# Nanobody variants against flagellar protein FliL

The target is flagellar protein FliL from Acetobacteraceae.

Target sequence: MPKPQSRRALLGGLAGAMMLTAPALAAEAAKKEYEFLALGDFTVNLPAAGRRMSYVVVSVTLETRSAEIQGFKDVSPLLRQAVLRKLMSMSERNELRAGQTDPAMLRDSLYDSLAQVREEGLRDVVITRLLHS

Starting nanobody, numbered sequentially: EVKLVESGGGLVQPGGSLRLSCAASGFTFSLVTMGWYRQTPGKQRDLVADIKSDGNTNYGDSVKGRFTISRDNTKNTVYLQMNSLKPEDTAVYYCARKFPPDRRQRPYWGQGTQVTVSS

The predicted pose of the binder on its target:
């Protein structure tokens, strides 16, 4: 389905073509009211259970209002620090063990911690991966 | 599991006082905004008061100066001290764990406690 804007050959003329397709451009703008910001993967050790050492990997992505995403990018190190600190606390409380991790509690806990860093524009926290080793 | 359990409602004469309590569990109480709402039959729930994690409070116009919201983070409990009660304060009072405006999550609600102000 090659549309006029799907090829590199229309880079210079694409701006003009986009003006001519105002209705489609407006629909695409409406879809971008919210954007995602990946914070990355977090690996946290779990307290030893017998002789086996184990860990969990949590992949965290924020859903933000598009107008506010730069504010979250500007404080990404603080956001990652808040996530890591919360996950370590939950690990120490045995809330992250396999079969014992409540996804809603994890999501809400991370949201509350991240909102302390920056609240405006934070719509949701999405856990894209939860892997126990 | 989030649990919000209200207590302290009852029947009181105009000019009287009541103290409502809401015991909360299932979330990090010290980090969240808690609120009290009230509802009469056929109407929407109205904000009575809320209290943010930093202690900042907000009150509905009809209760300013008469009601005081407070929290005890060591007991995971939010309170509503209601003084100078009027018949129009008669309602079911609900405790709520609130989310910020941008959060895609509706408040968690308690089951409510009845307050009746009648002579």
């Amino acid at each position: 389905m090659p549309k006029p804007q799907s090829r590199r050959a229309l880079l210079g003329g694409l701006a003009g073509a986009m003006m001519l397709t105002a209705p489609a451009l407006a629909a695409e703008a409406a879809k971008k009211e919210y954007e995602f910001l990946a914070l990355g993967d977090f690996t946290v050790n779990l307290p030893a259970a017998g002789r086996r050492m184990s860990y969990v990997v949590v992949s965290v992505t924020l859903e933000t209002r598009s107008a506010e995403i730069q504010g979250f990018k500007d404080v990404s190190p603080l956001l990652r620090q808040a996530v890591l600190r919360k996950l370590m606390s939950m690990s120490e409380r045995n809330e992250l063990r396999a079969g014992q991790t409540d996804p809603a509690m994890l999501r809400d806990s991370l949201y509350d911690s991240l909102a302390q860093v920056r609240e405006e524009g934070l719509r949701d926290v999405v856990i894209t991966r939860l892997l126990h080793s | 599991e989030v649990k919000l359990v209200e207590s302290g409602g009852g029947l009181v004469q105009p000019g009287g006082s009541l103290r409502l309590s809401c015991a909360a569990s299932g979330f990090t109480f010290s980090l969240v905004t808690m609120g009290w709402y009230r509802q009469t039959p056929g109407k929407q729930r109205d904000l009575v008061a809320d209290i943010k994690s930093d202690g900042n409070t907000n009150y509905g116009d009809s209760v300013k100066g008469r009601f005081t919201i407070s929290r005890d983070n060591t007991k995971n409990t939010v309170y509503l001290q209601m003084n100078s009660l009027k018949p129009e304060d008669t309602a079911v009072y609900y405790c709520a764990r609130k989310f910020p405006p941008d959060r895609r999550q509706r408040p968690y609600w308690g089951q409510g406690t009845q307050v009746t102000v009648s002579s």

Every structure and effect on binding below comes from computation, not experiment.

## R97G + R104K

This pair of CDR3 swaps is predicted to destabilize the complex severely. In the parent sequence, binder Arg97 forms a salt bridge with target Asp112, and binder Arg104 with target Glu63 and Asp124. Glycine removes a charged side chain, while lysine keeps the charge but offers fewer hydrogen bonds. The mutant cannot be placed reliably, and either swap could be responsible.

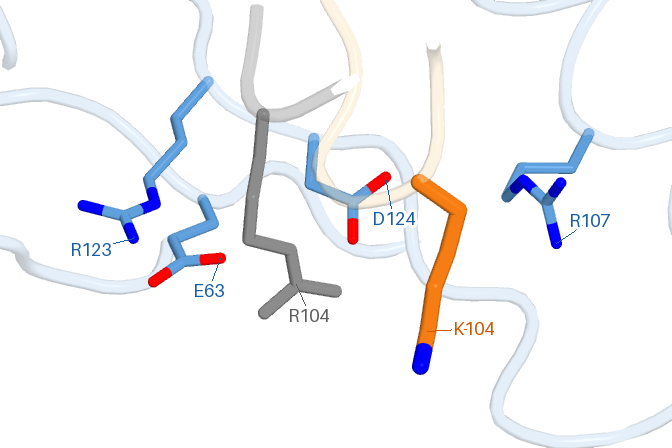
R104K overlaid on the parent pose near target Glu63, Arg123 and Asp124, with the old side chain gray, the new one orange and target residues blue. Dashes in these pictures mark polar contacts in a single prediction; the description keeps to bonds found in a majority of the models.

## S53L + Y108N

Predicted stability is essentially unchanged by these swaps, so the parent sequence stays. Binder Leu53 in CDR2 only grazes the target, and Asn108 in CDR3 loses the tyrosine's hydrogen bond to target Asp108. The nanobody shifts, giving up its Thr28 hydrogen bond to target Lys86 but gaining salt bridges to target Asp108, Asp112 and Glu119, which may offset the losses.

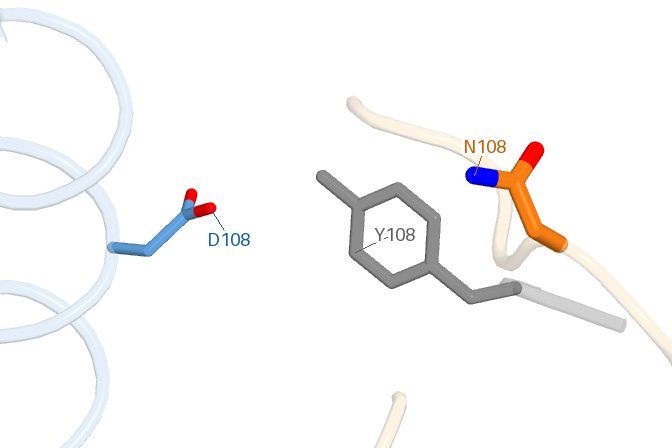
Y108N beside target Asp108.

## R104P + Q105R

Together, these CDR3 swaps are predicted to stabilize the complex, and both carry forward. Binder Pro104 still rests against target Arg123, but gives up two salt bridges and a backbone hydrogen bond. Binder Arg105 pairs with target Asp108, where glutamine only brushed target Arg107. The new bridge and less repulsion near target Arg123 could both contribute.

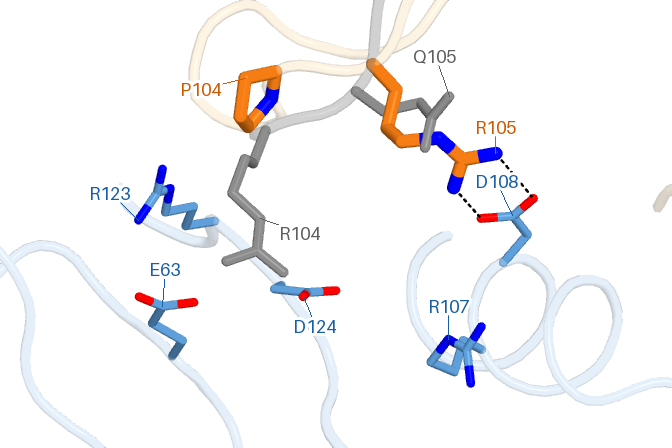
R104P + Q105R near target Arg107, Asp108, Arg123 and Asp124.

## V32Y + R103Y + P107Y

A large destabilization is predicted for this triple mutant, which has no dependable pose. In the parent sequence, binder Val32 in CDR1 lies against target Asp112, where tyrosine might be too bulky. Binder Arg103 bridges to target Asp108 and Asp124, while binder Pro107 makes no lasting contact but may shape CDR3.

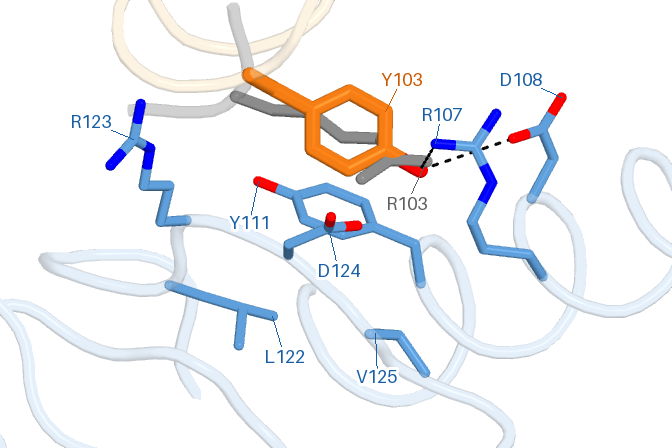
R103Y among target Arg107, Asp108, Tyr111 and Asp124.

## L31Y + T57I + R103Y

This combination is predicted to stabilize the complex and becomes the parent sequence. In CDR1, binder Tyr31 keeps leucine's contacts with target Asp112 and Gln116 and also reaches Ser113. Binder Tyr103 trades arginine's salt bridges for hydrogen bonds to target Arg107 and Asp108, lying against Tyr111 and Asp124. Nearby, binder Arg105 loses its bridge to target Asp108. Ile57 in CDR2 makes no consistent contact.

No single swap can take the credit. Still, Tyr103 is tolerated here, which suggests that V32Y or P107Y hurt the previous mutant.

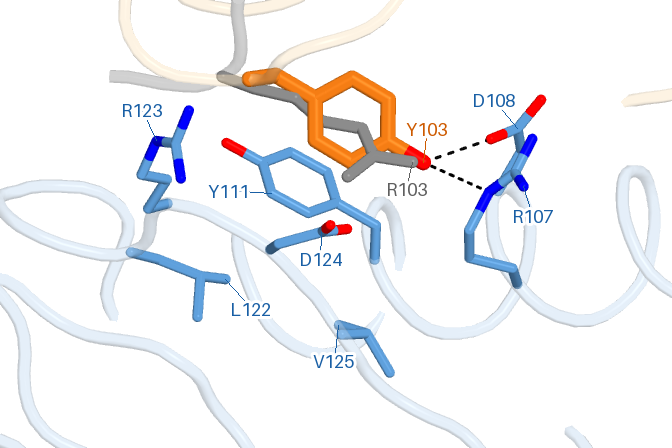
R103Y with target Arg107, Asp108, Tyr111 and Asp124.

## R105A

On its own, R105A is predicted to destabilize the complex sharply. Binder Arg105 lies along target Arg107 and forms a salt bridge with target Asp124, whereas alanine hardly reaches the surface. Binder Pro100 and Asp102 also lose packing contacts. The arginine's bridge and its support of the loop apparently outweigh having a like charge nearby.

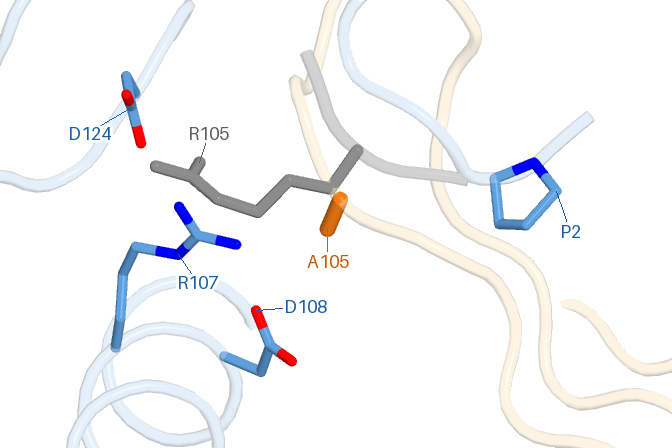
R105A near target Arg107, Asp108 and Asp124.

## Y31K + Y103N

Replacing both tyrosines is predicted to destabilize the complex greatly, and no convincing pose emerges. In the parent sequence, binder Tyr31 covers target Asp112, Ser113 and Gln116, and binder Tyr103 meets target Tyr111. Flexible lysine and short asparagine can still hydrogen bond, but neither supplies a broad ring for packing.

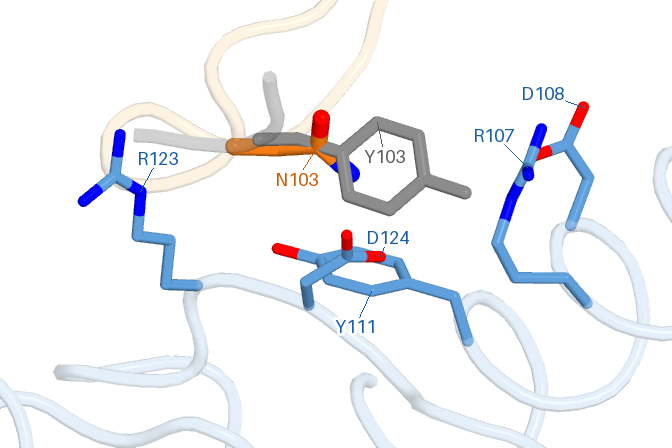
Y103N near target Asp108, Tyr111 and Asp124.

## F99V + Y103I + R105S

These three CDR3 swaps are predicted to be strongly destabilizing. Binder Phe99 and Tyr103 both contact target Asp108 and Tyr111, and binder Arg105 pairs with target Asp124. Smaller side chains probably strip away much of that patch, though their placement is uncertain. Given the R105A result, losing the arginine might be enough.

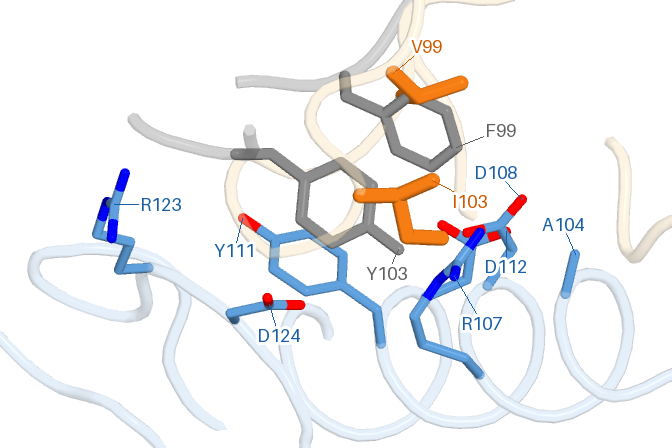
Y103I + F99V overlaid on the parent pose near target Asp108, Tyr111 and Asp112.

## R97K + D102K

Two lysines in CDR3 are predicted to destabilize the complex heavily, leaving no trustworthy pose. R97K preserves the charge facing target Asp112 but alters its geometry. D102K reverses the charge that pairs with target Arg65, making it the likelier culprit on chemical grounds.

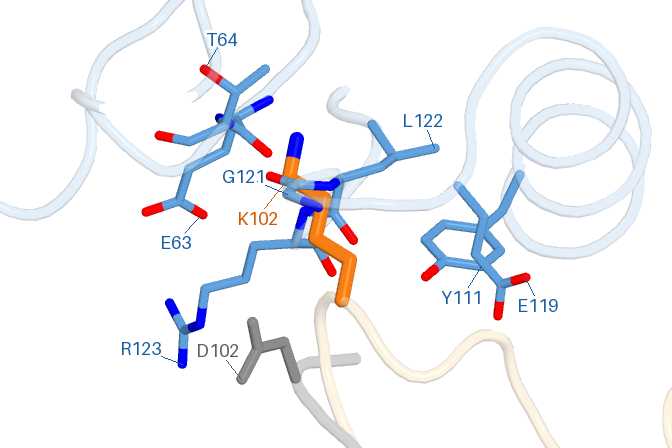
D102K overlaid on the parent pose near target Glu63, Gly121 and Arg123.

## Y31K

Alone, Y31K is predicted to destabilize the complex. Binder Lys31 still touches target Gln116 but loses Asp112 and Ser113, and makes no salt bridge with that aspartate. Covering this helix seems more useful than adding an opposite charge. The penalty is smaller than with Y31K + Y103N, implying that Y103N adds harm of its own.

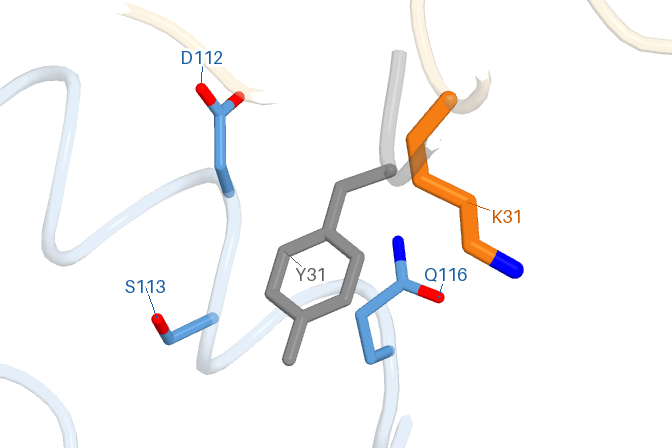
Y31K beside target Asp112, Ser113 and Gln116.

## V32Y + Y103L + R105W

The prediction for this mutant is a major destabilization, with no reliable placement. Leucine cannot reproduce binder Tyr103's side-chain hydrogen bonds, and tryptophan cannot replace binder Arg105's salt bridge. Binder Val32 only skims target Asp112, so its contacts say little about the effect of tyrosine there.

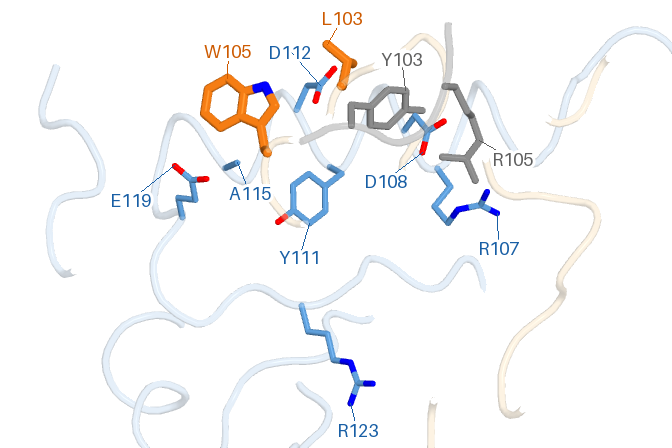
Y103L + R105W near target Arg107, Asp108, Tyr111 and Arg123.

## P104R

Returning arginine to position 104 is predicted to stabilize the complex, and this mutant becomes the parent sequence. Binder Arg104 keeps proline's packing against target Arg123 and Asp124 and restores a backbone-to-backbone hydrogen bond with Arg123. Binder Asp102 also regains its hydrogen bond to target Gly121, although binder Tyr31 and Tyr103 each lose one.

Arg104's original salt bridges do not return, so the gain may come from backbone pairing with the target strand, which proline suits poorly. The earlier benefit of R104P + Q105R may therefore have come despite the proline, though the surrounding residues have since changed.

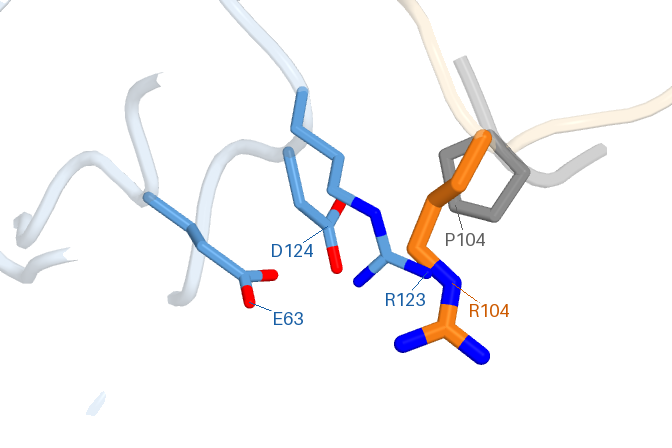
P104R near target Glu63, Arg123 and Asp124.

## G26W + D102E + Y108K

This trio is predicted to destabilize the complex by a wide margin. Binder Trp26 in CDR1 gains packing against target Met105, but binder Lys108 loses the hydrogen bond to target Asp108. Binder Glu102 retains the bridge to target Arg65 but loses the hydrogen bond to the Gly121 backbone. Its extra length may fit this loop poorly, although the other swaps could share the blame.

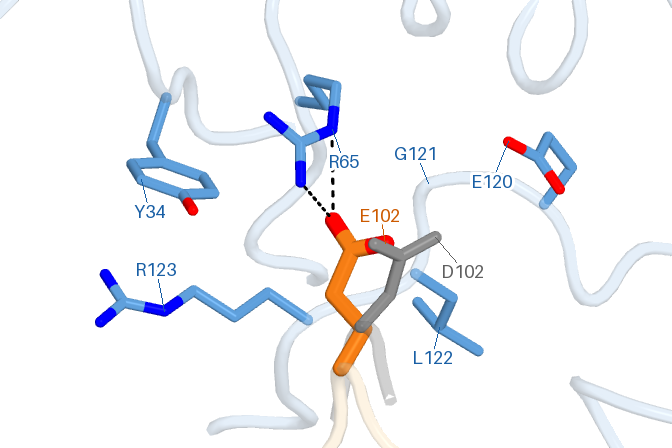
D102E near target Arg65, Gly121 and Arg123.

## D102I

A steep loss of stability is predicted for D102I, with no credible pose. Isoleucine can form neither binder Asp102's salt bridge to target Arg65 nor a side-chain hydrogen bond to target Gly121. As a single swap, this is the clearest evidence that the aspartate matters.

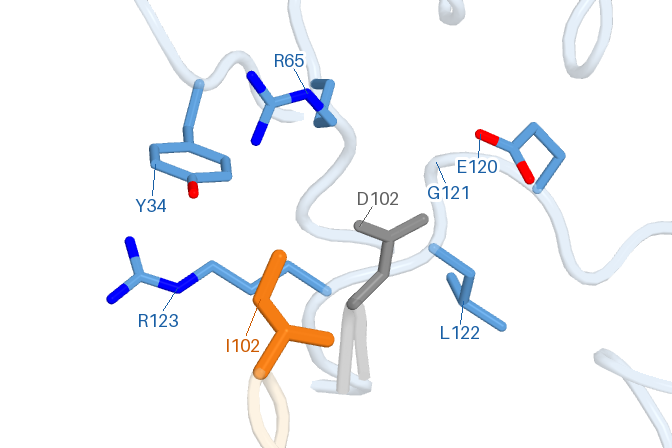
D102I near target Arg65, Gly121 and Arg123.

## D102S + Y103H

These neighboring swaps are predicted to destabilize the complex severely. Serine lacks the charge that attracts target Arg65, and histidine may fall short of tyrosine's reach to target Asp108. The pose is unresolved, but polarity alone appears insufficient for this pair.

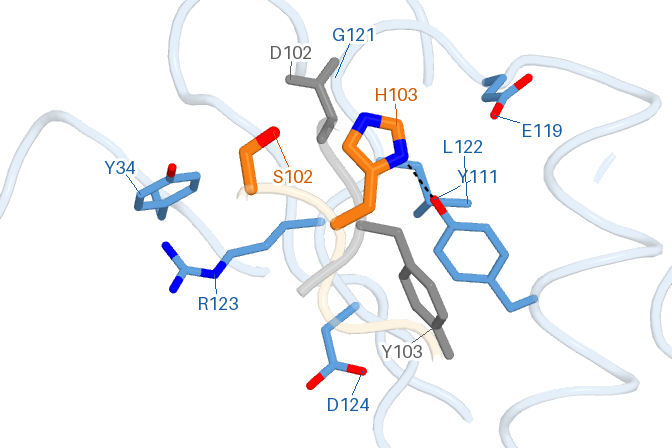
D102S + Y103H near target Tyr111, Gly121, Arg123 and Asp124.

## F99I + P100V

With these two swaps, the complex is predicted to be far less stable, and the nanobody has no well-defined position. Binder Phe99 and Pro100 both press against target Tyr111 in the parent sequence. Their replacements remain hydrophobic, so the loss may reflect ring shape or proline's restraint on CDR3.

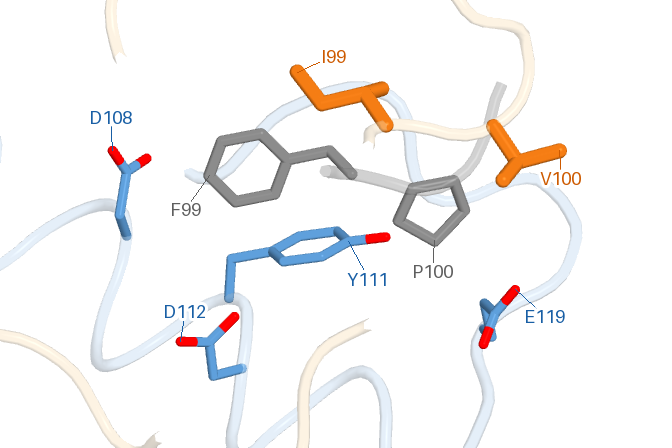
F99I + P100V overlaid on the parent pose near target Asp108, Tyr111 and Glu119.

## What FliL wants from a binder

The best design is the P104R mutant, which differs from the start by L31Y + T57I + R103Y + Q105R. It is predicted to form a far more stable complex, with moderate confidence in the modelled interface.

Final sequence: EVKLVESGGGLVQPGGSLRLSCAASGFTFSYVTMGWYRQTPGKQRDLVADIKSDGNINYGDSVKGRFTISRDNTKNTVYLQMNSLKPEDTAVYYCARKFPPDYRRRPYWGQGTQVTVSS

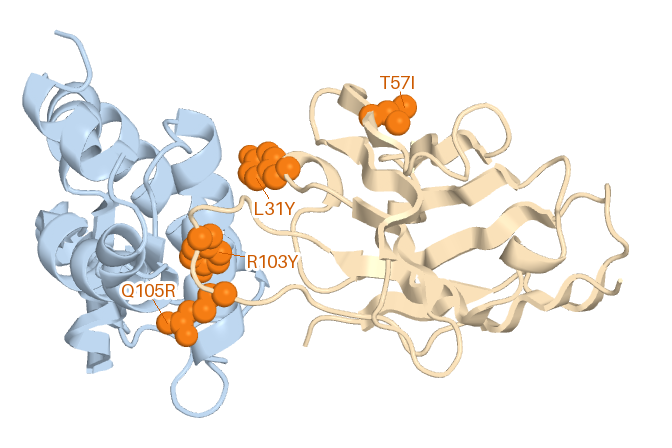
The final complex, with the target pale blue, the binder pale orange and side chains that differ from the start as orange spheres.

The predictions favor an interface carried mainly by CDR3, with well-placed charges. Single swaps support binder Asp102 against target Arg65 and Gly121, binder Arg105 against target Asp124, and binder Arg104 pairing with the backbone of target Arg123. Binder Arg97 bridges to target Asp112, though it is only varied alongside other swaps.

Along the target helix from Asp108 to Gln116, the predictions favor rings: binder Tyr31 and, on evidence from combined swaps, Phe99, Pro100 and Tyr103. Binder Thr28 and Tyr108 add hydrogen bonds to target Lys86 and Asp108, respectively, which one shifted mutant manages without.

They disfavor removing the binder's negative charge at 102, truncating Arg105, placing lysine at 31 and, in the final loop, using proline at 104. Tyrosine at 32 and glutamate at 102 also deserve caution, although neither is tested alone.